Side-chain swaps in a minibinder against a JAB domain-containing protein

The target is a JAB domain-containing protein from Synechococcales.

Target sequence: MGGSWPEQLVIDRRALTVLEAIVRAAHPQEGCALLIGPIPTGHADHRWRITTAWPCLNVWEPEPERHRRFALDPREQLQAQKWARSRGLSVIGAAHSHPTSAAVPSALDLELAMPPTVLLIASGLHQELRGWWLTETGDGTAAEPLPLASDDEARPGGLGD

Starting binder sequence: MRVPLDDNESVEFIEFKSPKELNIREIRKKVRKEAKEKGIPPSKIKKNFILGIVISYDPDKKEYSYFVGVLLK

The predicted pose of the binder on its target:
């Protein structure tokens, strides 16, 4: 049933702080993390929440001149899935950093993605974090911008959404 | 190497090599082939079965290595 998708992401301040630390610690290499939050509540809940950033080693070595790539170890994914499920949560997506490029999915990011999924990209070039909703099309993977706010930005005016 | 994820699902790990870098469709096909060779029935493999991929490249052999988590029902 294809009724569950996000139109907005809200990341808890604590999860955002951890994600920023992951990105900083990995610099100048790409940092990466899994994103964990409450199971989206059926087809009406288009505001998804990230409550935990789960640190992962990016196990892809940077190629000197050819490739910057994002790779998630399936053993890390397994541990994160177990942890999340034991708490009634789900792994809703992943994050990685682009130390020297924009917070936009590369062709390779799209080629290796496993849609549908949420993707956050932190740009070292522009000092920003952007959200994306990735979906499978007939020809590959499409990426749509996905608004991202921290929970302190979203709360006062958006309480109870 | 089959690890329980919960009561209904488990994870198998599949490894293979390729002289060229594969896209996700090629990886899926190769994983299904390798799983069959390991005796995993196709009916056990979930529809969206990939749970992570590690890719590495050996420049001396000019060869990619893939390590893939596979969701089983």

All structures and binding effects described here are computed, not measured.

1. The swap N23H is predicted to weaken binding relative to the starting design, which serves as the parent sequence. N23 lies in a binder loop and rests against the target's E111. Histidine replaces its small amide with a bulkier ring that may fit less well, but the mutant cannot be placed reliably on the target, so the cause is uncertain. The parent sequence keeps its asparagine.

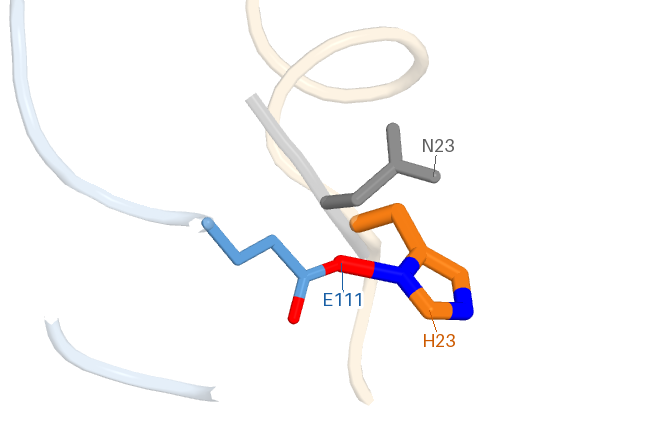
The binder's N23H swap beside target E111, with the old side chain in gray, the new one in orange and the target residue in blue. Only one of the repeated predictions is pictured each time, with dashes for its possible hydrogen bonds; the text goes by what most predictions agree on, which may be fewer bonds.

2. If V3I and F13I are introduced together, the predicted verdict is a severe impairment of binding. In the parent sequence, V3 on the first strand meets target L78, while F13 on the second lies against target P74 and R75. Both swaps preserve hydrophobic character, yet no dependable bound arrangement emerges. A branched chain may be a poor substitute for a flat ring, although the extra bulk at position 3 could also contribute. Neither swap is kept.

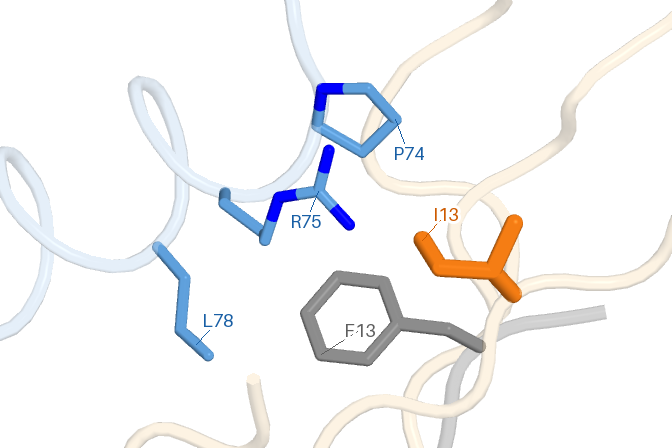
The binder's F13I swap with target P74, R75 and L78.

3. With L5V present, the binder's hold on the target is expected to loosen. L5, on the binder's first strand, nestles against the target's helical residues L78, Q81, K82 and R85. Even the polar members of this group have hydrocarbon stems that a leucine can cover. Valine is shorter and may not reach them, though the mutant's placement is too uncertain to confirm this. Leucine stays.

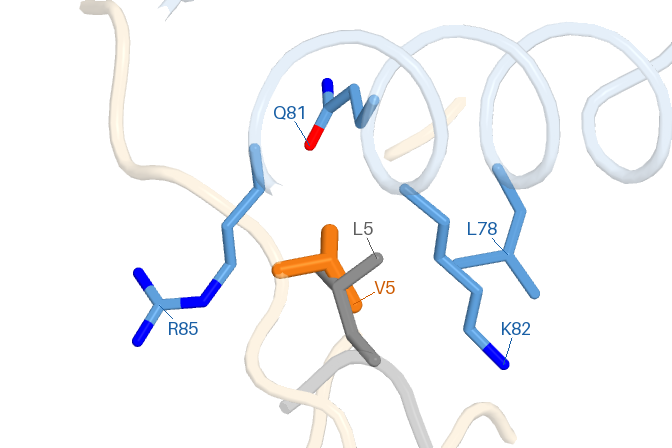
The binder's L5V swap with target L78, Q81, K82 and R85.

4. Relative to the parent sequence, V54A greatly strengthens the predicted association. V54, on the binder's third strand, presses against target V59, D73 and P74. Alanine only grazes these residues, along with target A71 and L72. Since lighter contact accompanies the gain, a reasonable inference is that valine crowds this spot and that a methyl group lets the strand settle more comfortably. The V54A mutant becomes the parent sequence.

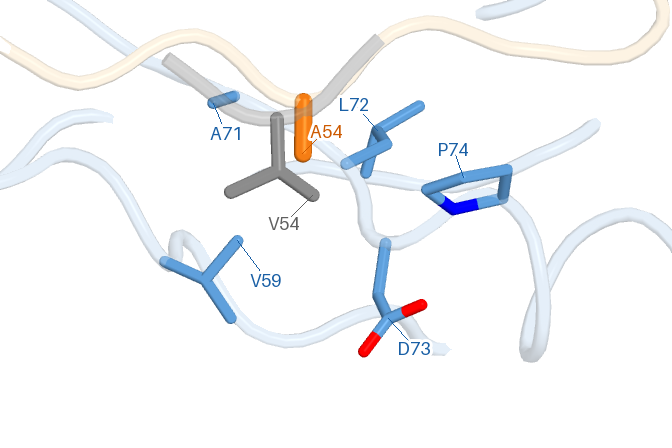
The binder's V54A swap with target V59, A71, L72, D73 and P74.

5. Adding L5W and A54V to the binder is predicted to make binding much weaker. One swap puts a large indole where leucine fits against target L78, Q81, K82 and R85, and the other restores valine near target D73 and P74. The resulting complex is poorly defined. Mutant 4 shows that valine at position 54 is costly by itself, so little can be concluded about the tryptophan. Both swaps are discarded.

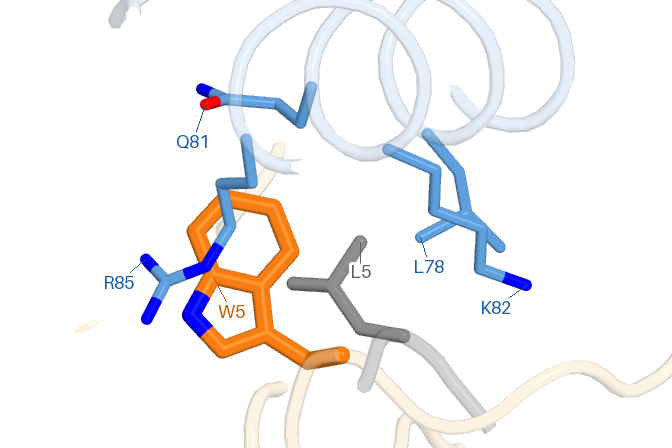
The binder's L5W swap with target L78, Q81, K82 and R85.

6. For L51K with F67G, the prediction is far weaker binding than the parent sequence offers. The binder's L51, on the third strand, covers target Q77, L78 and Q81, and its F67, on the fourth, leans on target P74 and R75. Lysine brings a charge close to the target's leucine, while glycine removes a ring and tends to destabilize strands. Either could explain why no reliable binding position is found, and neither is carried forward.

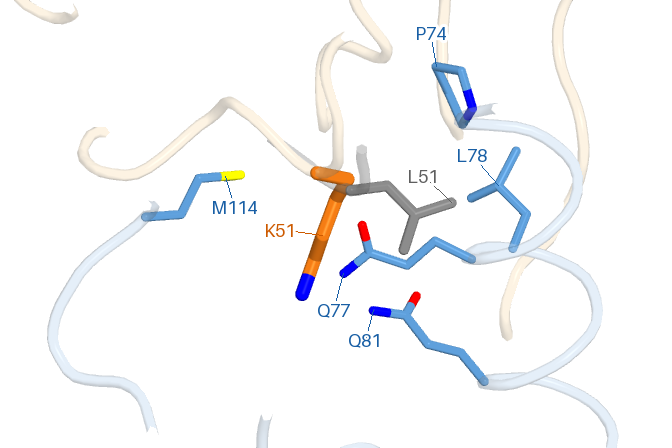
The binder's L51K swap with target P74, Q77, L78, Q81 and M114.

7. If I50L is introduced, the computed verdict is impaired binding. This binder loop residue sits against target M114 whether it is isoleucine or leucine. The two are equal in size and differ in where they branch, which might alter the fit or the shape of the loop, but the contacts do not explain the loss. Isoleucine is retained.

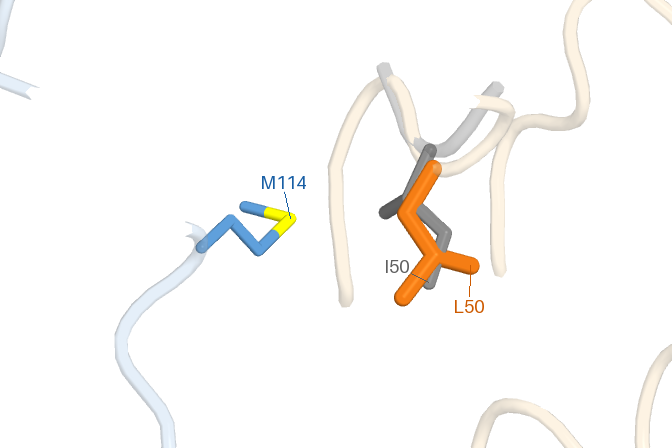
The binder's I50L swap beside target M114.

8. When A35L is present, the binder's modelled hold loosens sharply. Position 35 belongs to the binder's helix, and neither alanine nor leucine makes lasting contact with the target there. The interface thus offers no direct explanation. One possibility is that the larger side chain disturbs the binder's own packing and displaces residues that do meet the target. The swap is dropped.

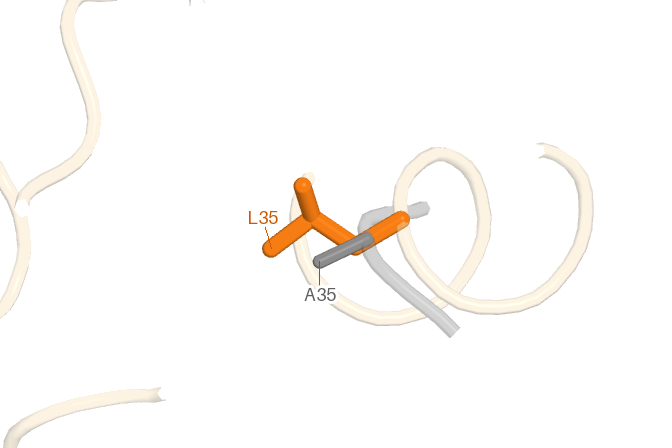
The binder's A35L swap, with no target residue near enough to be drawn.

9. Compared with the parent sequence, S56K leaves the predicted association about the same. Serine on the binder's third strand touches E61 in a target loop, and lysine does likewise. Opposite charges are now adjacent, but no salt bridge appears, which may be why the added charge brings no clear benefit. The parent sequence continues with serine.

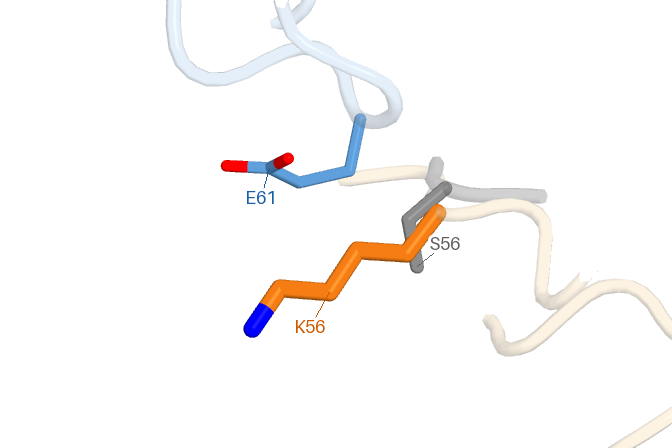
The binder's S56K swap beside target E61.

10. Adding E21Y to the binder is expected to make binding much weaker. E21 reaches from a binder loop to form a salt bridge with target R69. Tyrosine gives up that pairing and lies against target W60 and L108 instead. The new hydrophobic contact apparently cannot repay the loss of a charged partner for the arginine, and glutamate is kept.

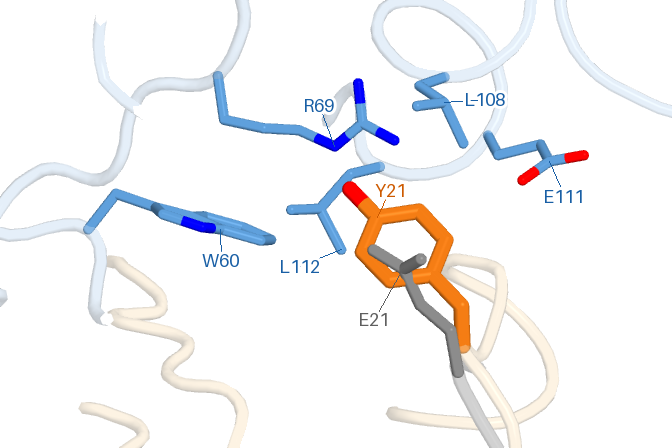
The binder's E21Y swap with target W60, R69, L108, E111 and L112.

11. The pair R25Y and F67Y draws a prediction of greatly weakened binding. In the parent sequence, R25 on the helix only brushes target G140, whereas F67 rests on target P74 and R75. The swaps remove a positive charge from the helix and add a hydroxyl to the ring at position 67, which could be costly if buried without a partner. With no trustworthy structure of the complex and neither swap tested alone, the cause stays open. Both are set aside.

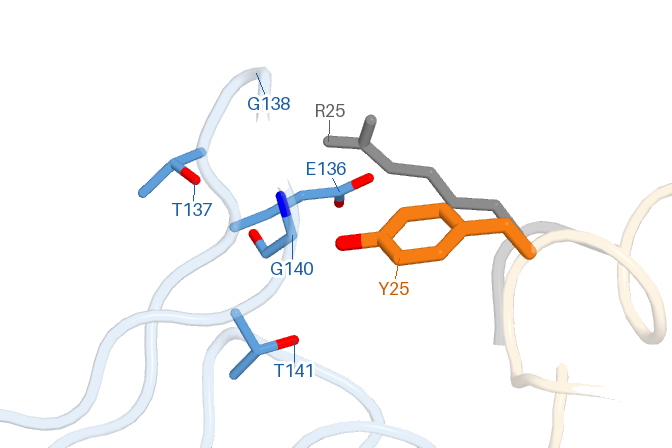
The binder's R25Y swap with target E136, T137, G138, G140 and T141.

12. If E21W is introduced, the predicted verdict is a large impairment. Tryptophan spreads over target W60, L108 and L112 and forms a hydrogen bond to target E111. However, the salt bridge to target R69 disappears, and the binder's L51 loses touch with target Q81. Together with mutant 10, this suggests that the charge pair is worth more here than a broad aromatic contact. The parent sequence is unchanged.

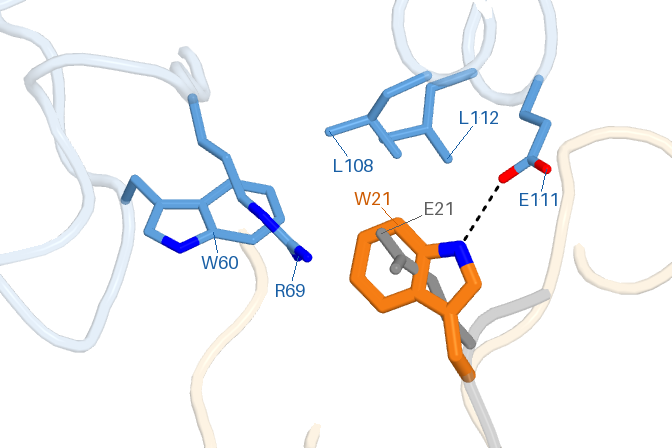
The binder's E21W swap with target W60, R69, L108, E111 and L112.

13. With L5Y and V68W both present, the binder's hold is expected to loosen greatly. Tyrosine keeps leucine's contacts with target L78, K82 and R85, loses target Q81, and hydrogen-bonds to R85, partly through backbone atoms. Position 68, on the binder's fourth strand, skims target P74 before and after. Elsewhere, binder G52 and A54 gain backbone hydrogen bonds with target Q77 and L72, respectively. Against these gains, binder V3 parts from target L78, binder L51 parts from target Q81, and binder E9 loses its salt bridge to target R85. The interface seems to shift at a cost the new hydrogen bonds cannot cover. Neither swap can be singled out, and neither is kept.

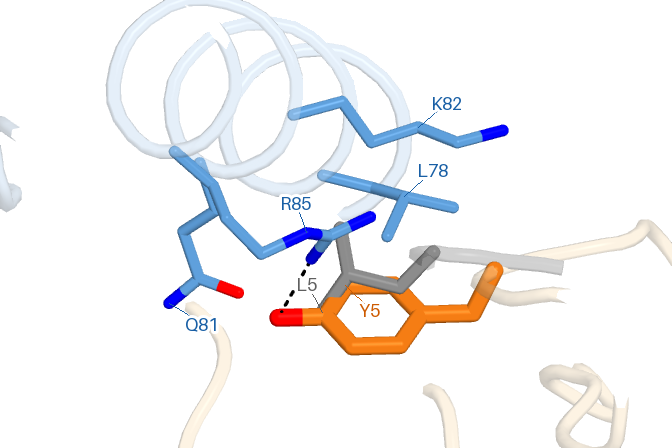
The binder's L5Y swap with target L78, Q81, K82 and R85.

14. Relative to the parent sequence, N23S with I55R weakens the computed association. Binder N23 makes only glancing contact with target E111 in this parent, as does serine. On the third strand, arginine preserves isoleucine's contacts with target W60 and L112 but brings its positive charge close to target R69. Binder I24 also loses target M114, and binder L51 loses target Q81. Repulsion between the arginines is a plausible cause, though a contribution from N23S cannot be excluded. The pair is discarded.

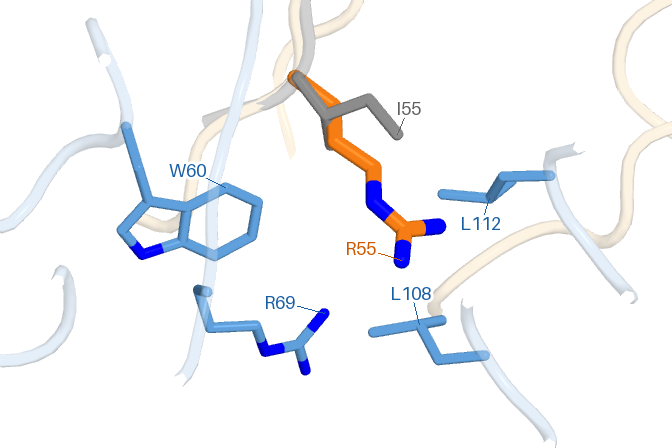
The binder's I55R swap with target W60, R69, L108 and L112.

15. Adding E9D and L51N is predicted to make little difference to binding. Aspartate on the binder's second strand, although shorter than glutamate, maintains the salt bridge to target R85. Asparagine trades leucine's packing against target Q77, L78 and Q81 for a hydrogen bond to Q81, a natural pairing of amides. This partly polar patch seems to accept either kind of contact, although the two swaps could be offsetting each other. With no clear gain, the parent sequence stands.

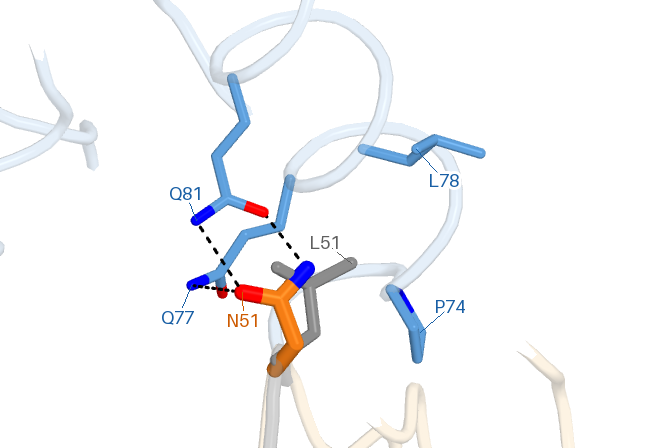
The binder's L51N swap with target P74, Q77, L78 and Q81.

16. For L51S, the prediction is much weaker binding. Where leucine covers target Q77, L78 and Q81, serine scarcely reaches the glutamines, and the binder's L5 also loses its contact with target L78. Comparison with mutant 15 suggests that polarity alone is not enough at position 51: the side chain probably needs sufficient length to pack or to form a hydrogen bond. Leucine remains.

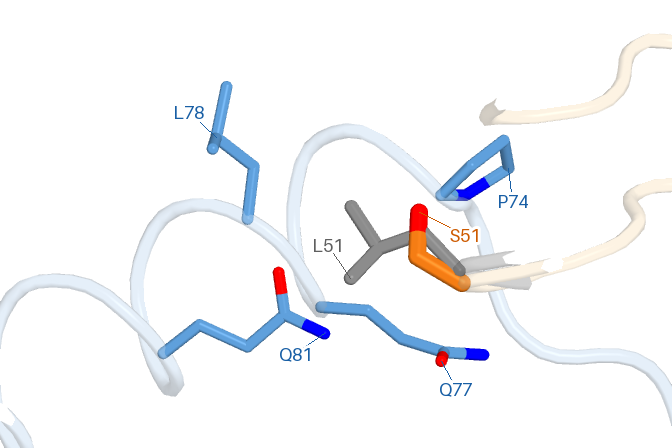
The binder's L51S swap with target P74, Q77, L78 and Q81.

17. If F13G is introduced, the expected verdict is severely impaired binding. In the current parent sequence, the ring of F13 spans target P74, R75 and L78. Glycine removes that surface and makes the second strand more flexible, and the mutant has no well-defined position on the target. This single swap supports a major role for the phenylalanine, whether through contact, strand stability or both, and agrees with mutant 2. It is not adopted.

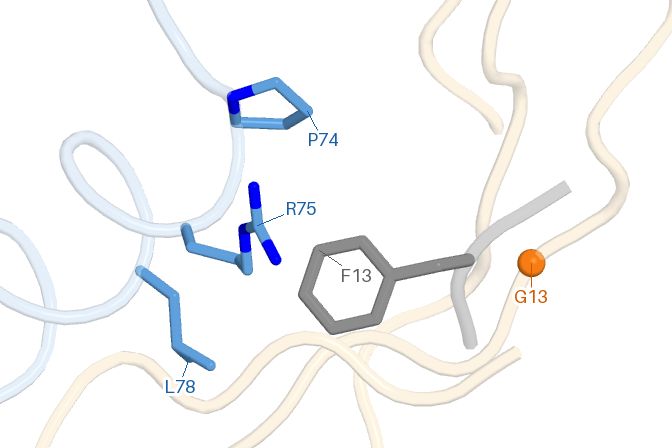
The binder's F13G swap, laid onto the parent sequence's pose, with target P74, R75 and L78.

18. When L51F and A54T are present, the binder's predicted hold loosens. Phenylalanine meets target Q77, L78 and Q81, just as leucine does. Threonine replaces alanine's light touch with firmer contact on target P74 and a hydrogen bond to the backbone of target L72. Because threonine branches like valine, it may bring back the crowding inferred from mutant 4, but the larger ring at position 51 could also be responsible. Both swaps are dropped.

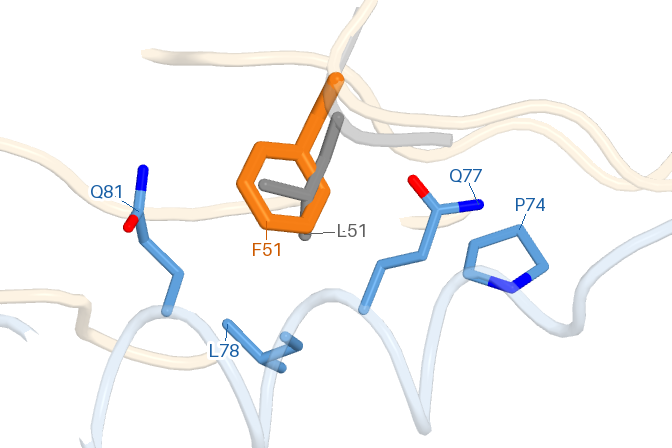
The binder's L51F swap with target P74, Q77, L78 and Q81.

19. Relative to the parent sequence, I55P with L71K strengthens the predicted association. Proline on the binder's third strand keeps isoleucine's contact with target W60 and gives up target L112. Position 71, on the binder's fourth strand, has no persistent target contact as leucine or lysine. The contacts alone do not explain the gain. Proline may hold the backbone in a useful shape, or lysine may better suit the binder's surface, and the two effects cannot be separated. Both swaps are carried forward.

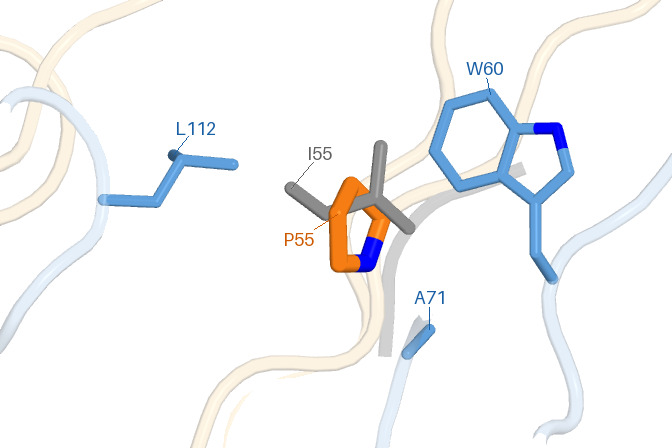
The binder's I55P swap with target W60, A71 and L112.

The best design overall is mutant 19, which carries V54A, I55P and L71K. It is predicted to bind far better than the starting design, and its interface is modelled with confidence.

Final binder sequence: MRVPLDDNESVEFIEFKSPKELNIREIRKKVRKEAKEKGIPPSKIKKNFILGIAPSYDPDKKEYSYFVGVKLK

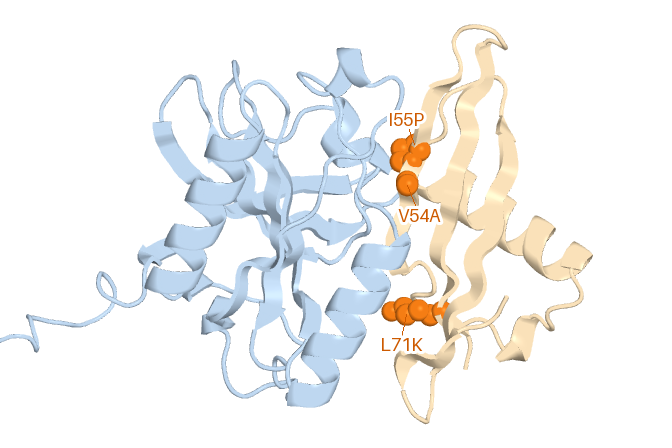
The whole final complex, with the target in pale blue, the binder in pale orange and the side chains that differ from the start as orange spheres.

Against this target, the predictions favor closely fitted hydrophobic side chains along the helical surface from P74 to R85. The binder supplies V3, L5, V11, F13, L51 and F67, and single swaps support leucine at 5, phenylalanine at 13 and a side chain longer than serine at 51. A hydrogen-bonding asparagine is tolerated at 51, at least alongside E9D. Target M114 is covered by binder I24, I50 and I53, with isoleucine preferred to leucine at 50.

Near target A71 to P74, the predictions favor a small side chain at binder position 54, where alanine gives the one large gain traceable to a single swap. Beside it, binder P55, S56 and Y57 line target W60 and E61, with the proline favored in combination with lysine at 71. Complementary charges complete the interface: binder E21 pairs with target R69, binder D6 and E9 with target R85, and binder R28 with target E136.

The predictions argue against trading the binder's acid at 21 for an aromatic ring, removing its ring at 13, shortening its leucines at 5 and 51, or introducing histidine at 23, leucine at 35 or valine at 54. More tentatively, they disfavor a positive charge near target R69. Added bulk and extra hydrogen bonds are no guarantee of tighter predicted binding, and the favored design keeps its salt bridges and hydrophobic fit while leaving room at position 54.